User: The target is the DUF3850 domain-containing protein from Arundinibacter roseus.

Target sequence: MLVDVLLPWIDEGNSGKLRGPIKRHALKTDKGYFDRVWAGQKNFELRKNDRAFQVGDTLLLREYDPENSSYSGREILAGVDFIFSSLPGLQDGYCIMKIFIEKQYKVTPVEIEGRLTN

Starting nanobody, numbered sequentially: QVQLQESGGGLVQAGGSLRLSCKASGIFSSNDRVTWYRQAPGKERELVALIFLTGKTKTVDSVKGRFTISRDNVQNTVYLEMNNLKPEDTAVYYCNAFDFELDEDYWGQGTQVTVSS

Computed backbone of the complex, before any changes:
């Protein structure tokens, strides 16, 4: 039922139109939200679409603690399965991305520092 | 560095079949998302199909049911199986691979597919 109601607003990548190459997007993800994706309890991301997200993109979710301004090193590589945008109740410029976990892992302190400089 | 080589293009009659290959070489990557694009003369490049690291695929409506993308992880090769080809499928086909550790795209040189009526 919910899928049927949302069909007019779902982008499943079927049109073939591109806003740019399929890309990876590194995203700071608050540890509370990150943990729920990590545990499999959350399979979506609600974000301002300021990066031209597309179906087929990969999100690199990086667990971030804003109180300590630090990354834990836990990361999730998530594929974007479909995107909801311009639906009633969603603020303009925002989208909901249905995601699925491709990989999850923890990087070393050296690797965290390397990622920050890039 | 990753190098991509497309192959398998050619001239085929409408209704025919081709299998394109995109073989990656060089530095191995565990995160290869591979995408097939195509570009016809005078037209914009368009997405055709993609395959995620998990093996999940997406295929655009214009080729759905006719084209299938697949991966052979042992050969480090991605295939685009094209069946029931139409003149509208005539284009140069490009593969693109994304290396998540380097945050870089890699492109092949393209392979021509020509479908005659």

Expert: Every structure and binding outcome discussed here is a computational prediction, not a measurement.

User: What do the binder mutations R33K and D103K do? R33 in CDR1 touches target I22 and hydrogen-bonds to the G56 backbone, while D103 in CDR3 forms a salt bridge with target R24.

Expert: They are predicted to strengthen binding, and this variant becomes the working design. K33 keeps the backbone bond and adds one to target T58, while the binder's K103 finds no steady partner. The new bond may help, but the pose also shifts, so neither mutation can claim the credit.

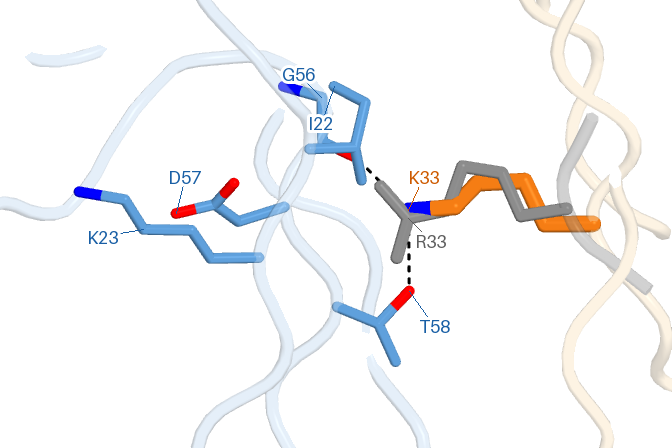
R33K near target I22, G56 and T58, with the old side chain gray, the new one orange and target residues blue. In every panel, a dashed line is a polar contact in that particular model; some don't hold up in repeat predictions, and the text doesn't count them.

User: What about S29I, K58M, F98Y and D105E? S29 has no steady contact. K58 in CDR2 touches target L18 and V55 and pairs with D81. F98 rests against target R24, with which D105 forms a salt bridge.

Expert: This variant is expected to be a stronger binder, and all four mutations carry forward. M58 touches only target V55, Y98 stays against R24, E105 hardly reaches it, and I29 remains free. Methionine may suit the greasy valine, but the contacts do not explain a gain despite two lost salt bridges.

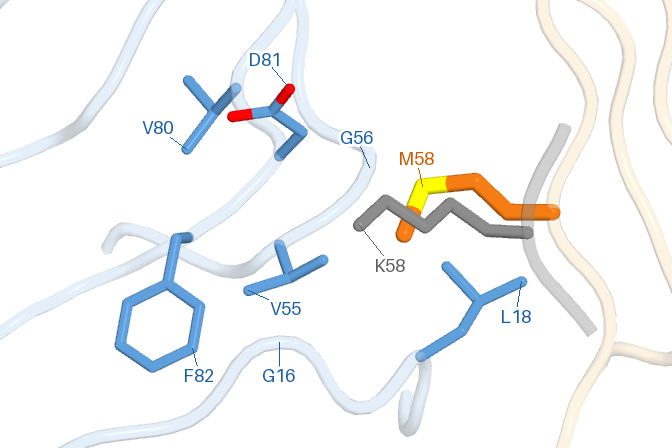
K58M beside target L18, V55 and D81.

User: And L50H, M58I, F100L and K103R? On the binder, L50 lies against target L18, I22 and G56, M58 against V55, and F100 against T58 and L77. Its K103 is near target R115.

Expert: The variant is predicted to bind much more weakly. The pose moves, H50 loses target L18, L100 loses L77, and I58 keeps V55. R103 presses against the like-charged target R24. Poorer hydrophobic packing and charge repulsion could both contribute.

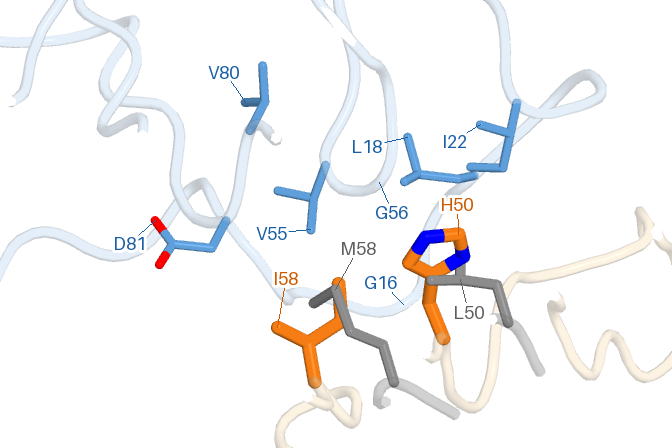
M58I and L50H near target L18, I22, V55 and G56.

User: How do F52R and F100M fare? F52 in CDR2 covers target G56, G79, F100 and E102, and the binder's own F100 touches target T58 and L77.

Expert: They are predicted to weaken binding sharply. R52 gains a salt bridge with target E102 and a bond to the G56 backbone but leaves G79, while M100 keeps only L77. Binder K33 and L53 lose hydrogen bonds. Glycines leave the backbone exposed, and a flat ring probably covers it better than a flexible, charged chain.

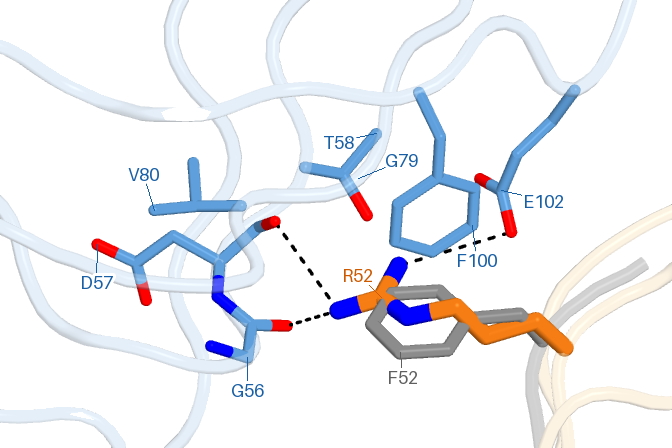
F52R near target G56, G79, F100 and E102.

User: What happens with F52Y and T59S? F52 occupies that same patch, and T59 only grazes target L18.

Expert: This variant is expected to be a weaker binder. Y52 keeps the ring's contacts and adds hydrogen bonds to the backbone of target G56 and V80, while S59 still grazes L18. Binder E101 loses its salt bridge with target K103. That loss, or the cost of burying a hydroxyl, may outweigh the new bonds.

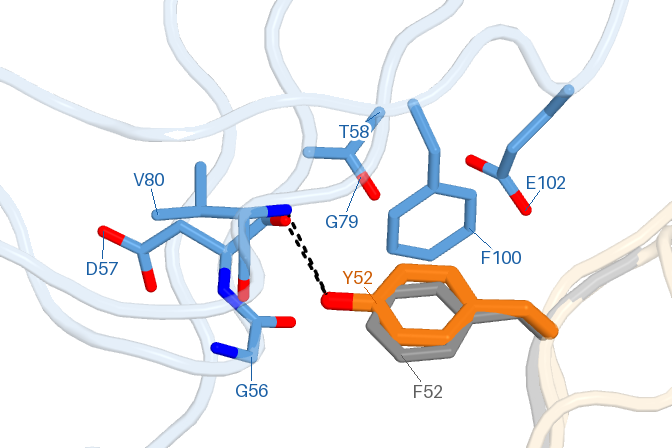
F52Y near target G56, V80, F100 and E102.

User: What of F28T and E101D? F28 in CDR1 has no steady contact, and E101 in CDR3 pairs with target K103.

Expert: The variant is predicted to bind more tightly and becomes the working design. D101 keeps the salt bridge and adds a hydrogen bond to target Y105, while T28 stays off the target. The shorter acid plausibly sits where it can engage both partners, though an indirect effect of F28T is possible.

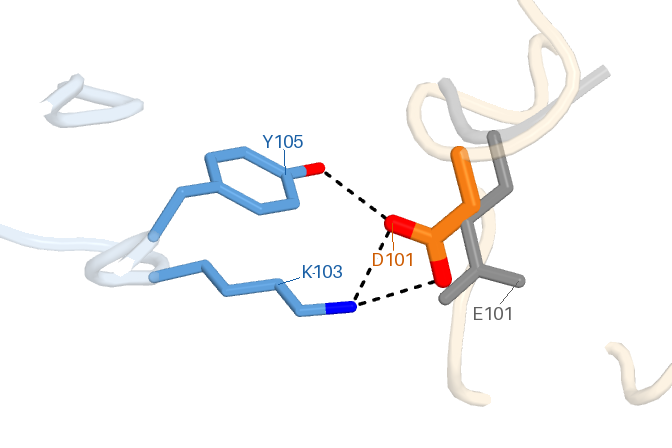
E101D beside target K103 and Y105.

User: And D32L with V34T? Both sit in CDR1 without steady target contact.

Expert: Predicted binding is essentially unchanged, so the working design stays. Neither new side chain engages the target, which probably explains the indifference.

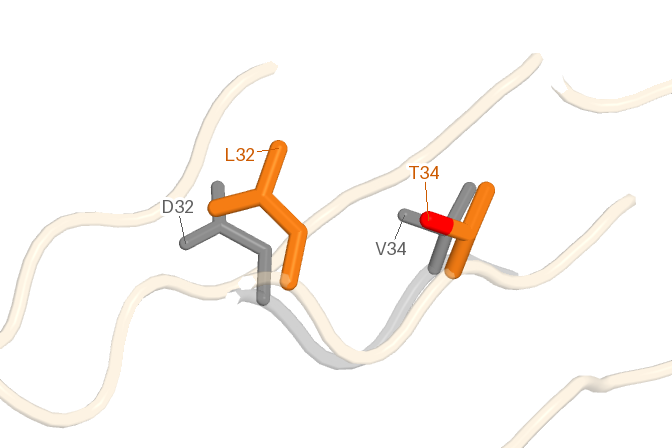
D32L and V34T, with no target residue close enough to draw.

User: What do F52V and T59F do? F52 spans target G56, G79, F100 and E102, and T59 brushes L18.

Expert: The pair is predicted to weaken binding. V52 reaches target F100 and E102 but neither glycine, and binder L50, L53 and T54 each lose a contact. F59 still only brushes target L18. Valine seems too small to fill the ring's place.

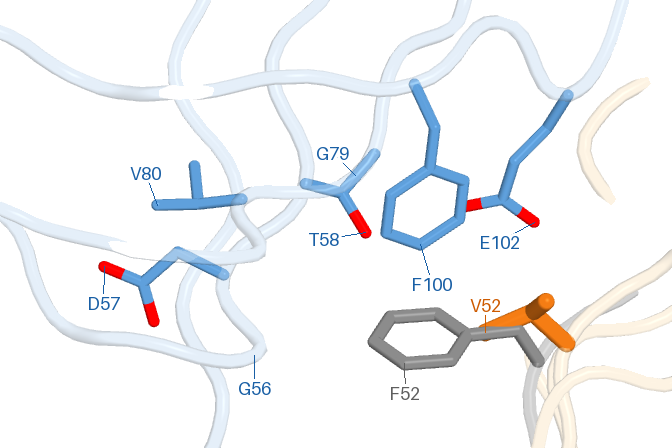
F52V near target G56, G79, F100 and E102.

User: How about F52W and M58F? F52 lies over the two target glycines and their neighbours, and M58 touches target V55.

Expert: The variant is predicted to bind more weakly. W52 spreads onto target V80 and D81, and F58 keeps V55, but binder L47, L50 and D61 lose contacts with the target's K17 to G20 loop. The bulkier rings may nudge the binder off that loop.

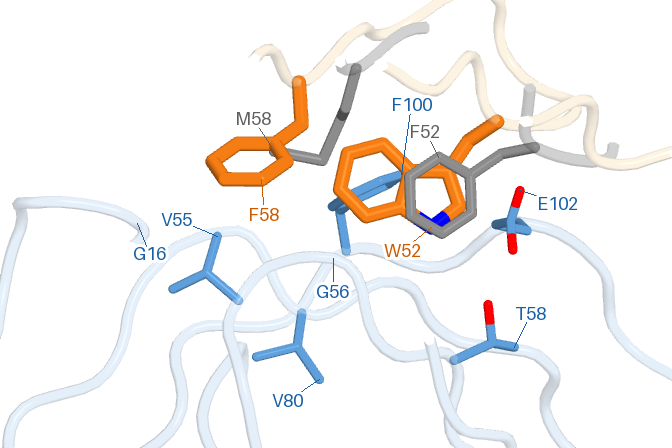
F52W and M58F near target V55, G56, V80 and F100.

User: What about M58F with D101E? M58 rests on target V55, and D101 holds target K103 and Y105.

Expert: This is expected to be a far weaker binder. F58 retains target V55, but E101 scarcely meets K103 and loses Y105. Together with the earlier gain on introducing D101, this suggests that the acid's length matters, although F58 may share the blame.

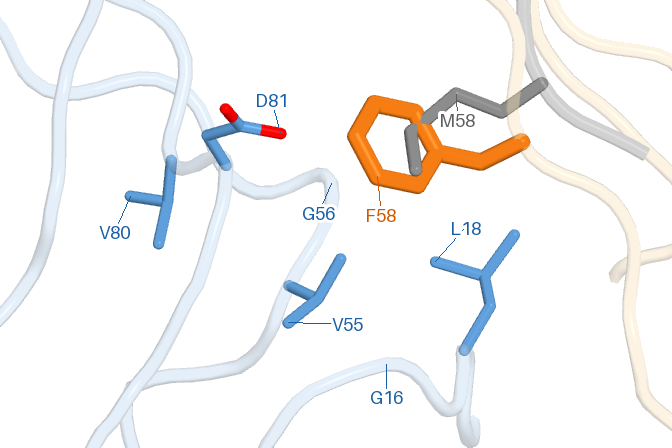
M58F near target L18, V55 and D81.

User: And F52E with Y98P? F52 covers the patch around target G56 and G79, while Y98 leans on target R24.

Expert: These mutations are predicted to weaken binding greatly. No reliable pose emerges, so new contacts cannot be described. An acid near target E102 could be repelled, and proline could distort CDR3.

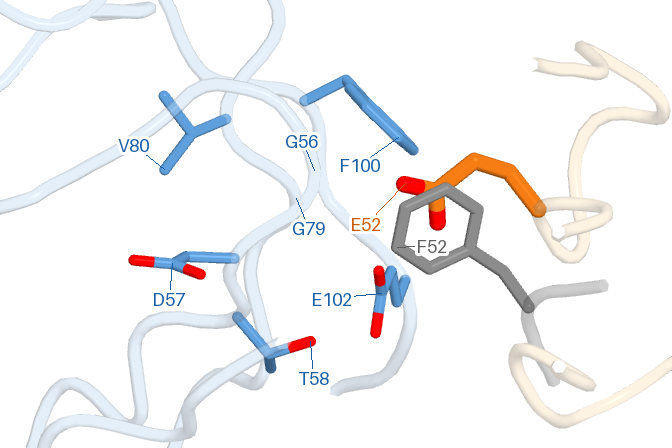
F52E with target G56, G79, F100 and E102.

User: What do M58R and D101V do? M58 contacts target V55, and D101 bonds with target K103 and Y105.

Expert: The variant is predicted to bind far more weakly. R58 touches target L18 and V55 and forms a salt bridge and backbone bond with D81, much as the original lysine does. V101 loses both polar links and only skims target R115. Pairing with D81 apparently cannot make up for that loss.

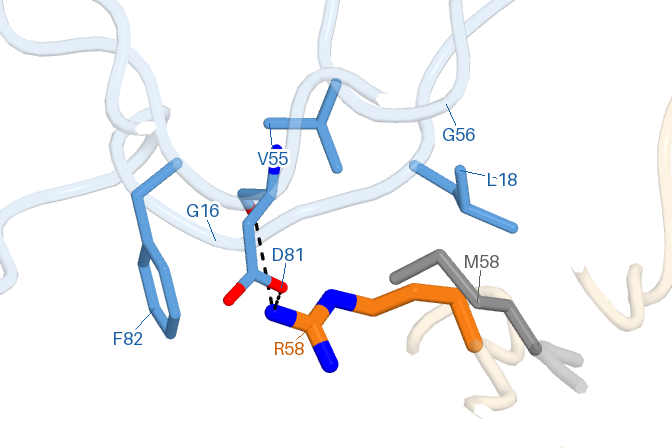
M58R near target L18, V55 and D81.

User: How do L50Y, F52L, T54S and Y98L fare? L50 touches target L18, I22 and G56, and F52 the glycine patch. T54 meets target F100 and E102, and Y98 meets R24.

Expert: A much weaker binder is expected. Its placement is too uncertain to assign contacts. Altering three CDR2 packing residues at once may spoil the fit, but no single cause can be separated.

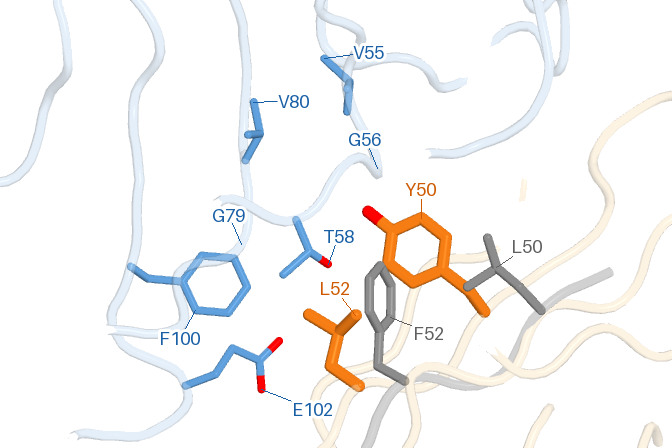
F52L and L50Y with target G56, G79, F100 and E102.

User: What about F52M and L53V? F52 covers target G56, G79, F100 and E102, while L53 rests against E102 and bonds to it through its own backbone.

Expert: They are predicted to weaken binding considerably. M52 loses target G79, and V53 keeps the backbone bond without the packing. Binder L50 and T54 also lose contacts. Hydrophobicity alone seems insufficient here, and shape probably matters too.

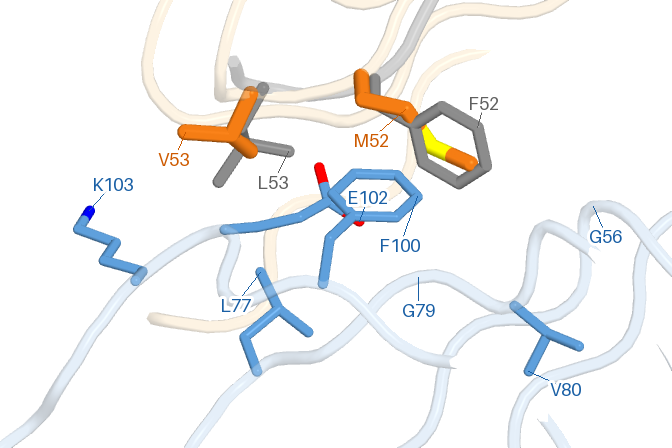
F52M and L53V near target G56, G79, F100 and E102.

User: And T54N with Y98F? T54 touches target F100 and E102, and Y98 lies against target R24.

Expert: This variant is predicted to bind more weakly. N54 keeps only target F100, F98 stays on R24, and binder D101 loses its bond to target Y105. Threonine's branched shape may fit better, or the tyrosine hydroxyl may help position CDR3.

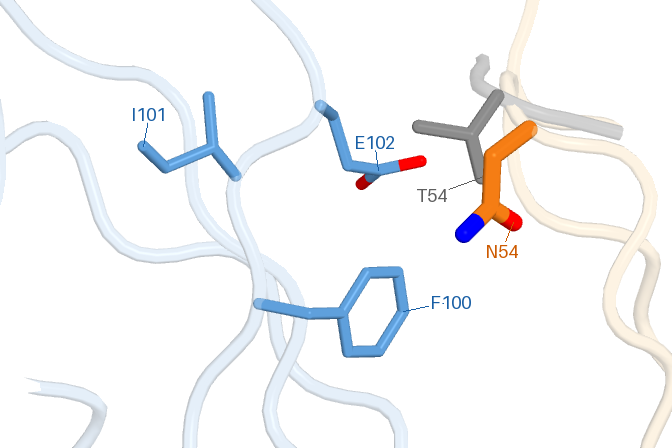
T54N beside target F100 and E102.

User: What happens with L53H and K56R? L53 contacts target E102, while K56 touches target F100 and forms a salt bridge with D81.

Expert: The result is expected to be a much weaker binder. H53 keeps target E102 and adds K103. R56 retains the salt bridge but sits near the positive target K98, and binder T54 loses target F100. Repulsion or crowding may contribute, though these modest changes do not fully explain the drop.

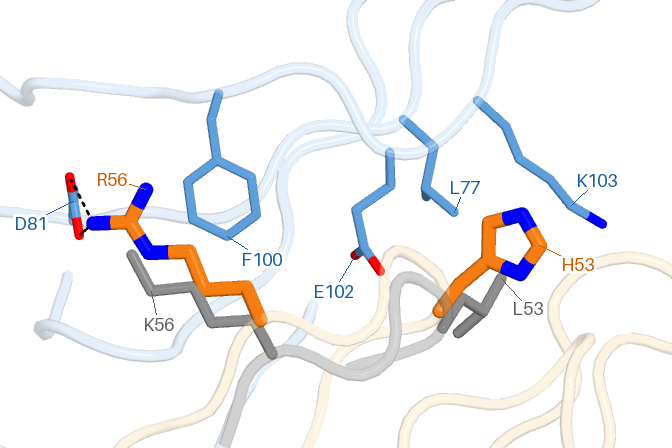
L53H and K56R near target D81, F100, E102 and K103.

User: How about T59Y and Y98S? T59 just brushes target L18, and Y98 rests on target R24.

Expert: The mutations are predicted to weaken binding. Y59 adds no real contact, and S98 hardly touches target R24. Binder F100 loses target R24 and T58, and D101 loses its salt bridge. The ring at 98 may both stack on the arginine and brace CDR3.

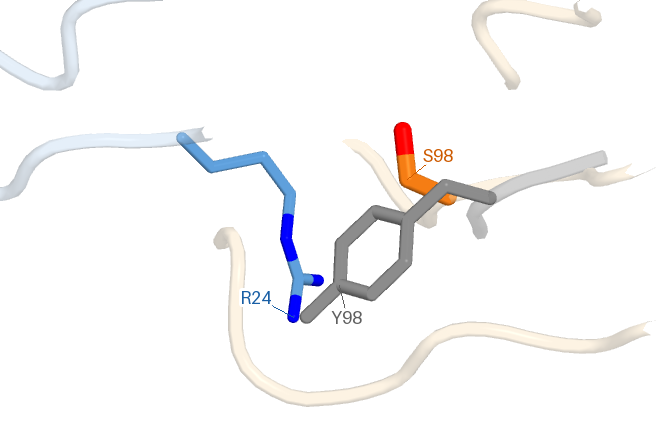
Y98S beside target R24.

User: What do L50W, F52H, Y98L and F100R do? L50 and F52 cover the target from L18 and I22 across to E102. Y98 touches target R24, and binder F100 touches R24, T58 and L77.

Expert: The variant is predicted to bind much more weakly, and it has no dependable pose. Likely problems include crowding at 50, a more polar ring at 52, lost rings in CDR3 and a positive charge near target R24.

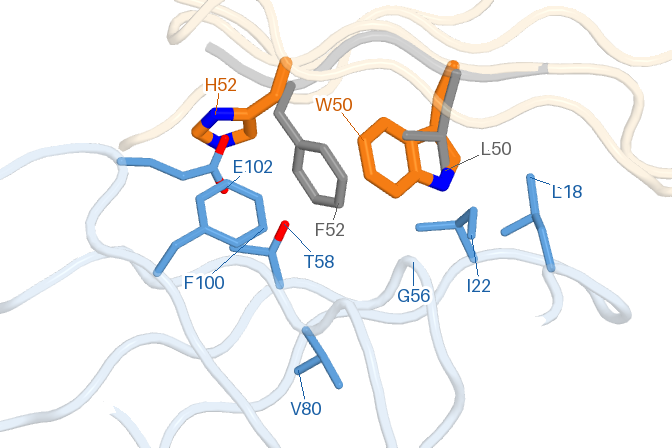
F52H and L50W laid onto the working design's pose, near target L18, I22, G56 and F100.

User: Which design is best overall?

Expert: It is the working design carrying F28T, S29I, R33K, K58M, F98Y, E101D, D103K and D105E. It is expected to be a far stronger binder than the start, with a confidently predicted interface.

Final sequence: QVQLQESGGGLVQAGGSLRLSCKASGITISNDKVTWYRQAPGKERELVALIFLTGKTMTVDSVKGRFTISRDNVQNTVYLEMNNLKPEDTAVYYCNAYDFDLKEEYWGQGTQVTVSS

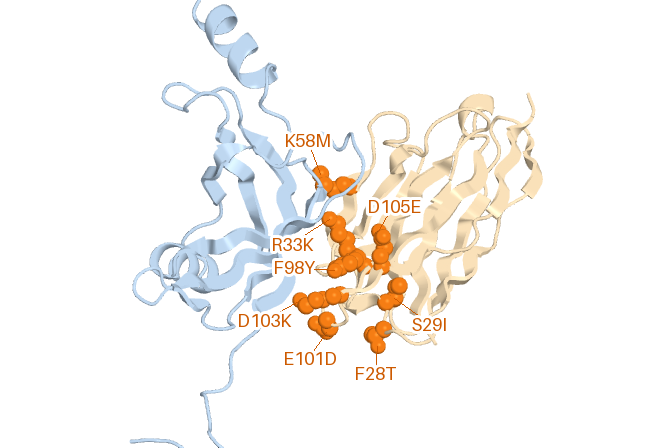
The final complex, with the target pale blue, the binder pale orange and side chains that differ from the start as orange spheres.

User: What does this target want from a binder?

Expert: Mutations come in groups, so individual preferences are inferences. In CDR2, the predictions favor phenylalanine at 52 over target G56, G79, F100 and E102, since every variant replacing it is predicted to bind more weakly. Around it, they favor L50 on target L18 and I22, L53 and T54 against E102, K56 paired with D81, and M58 on V55.

In CDR3, they favor aromatic rings at 98 and 100 against target R24, and a short acid at 101 to engage target K103 and Y105. In CDR1, K33 bonds to target G56 and T58, while framework Y37, L47, V60 and D61 hold the target's K17 to I22 loop.

The predictions argue against charge or altered size at 52, bulky or polar replacements at 50, arginine near target R24 or K98, and lengthening or removing the acid at 101. Extra hydrogen bonds and salt bridges do not appear to pay when the surrounding fit suffers.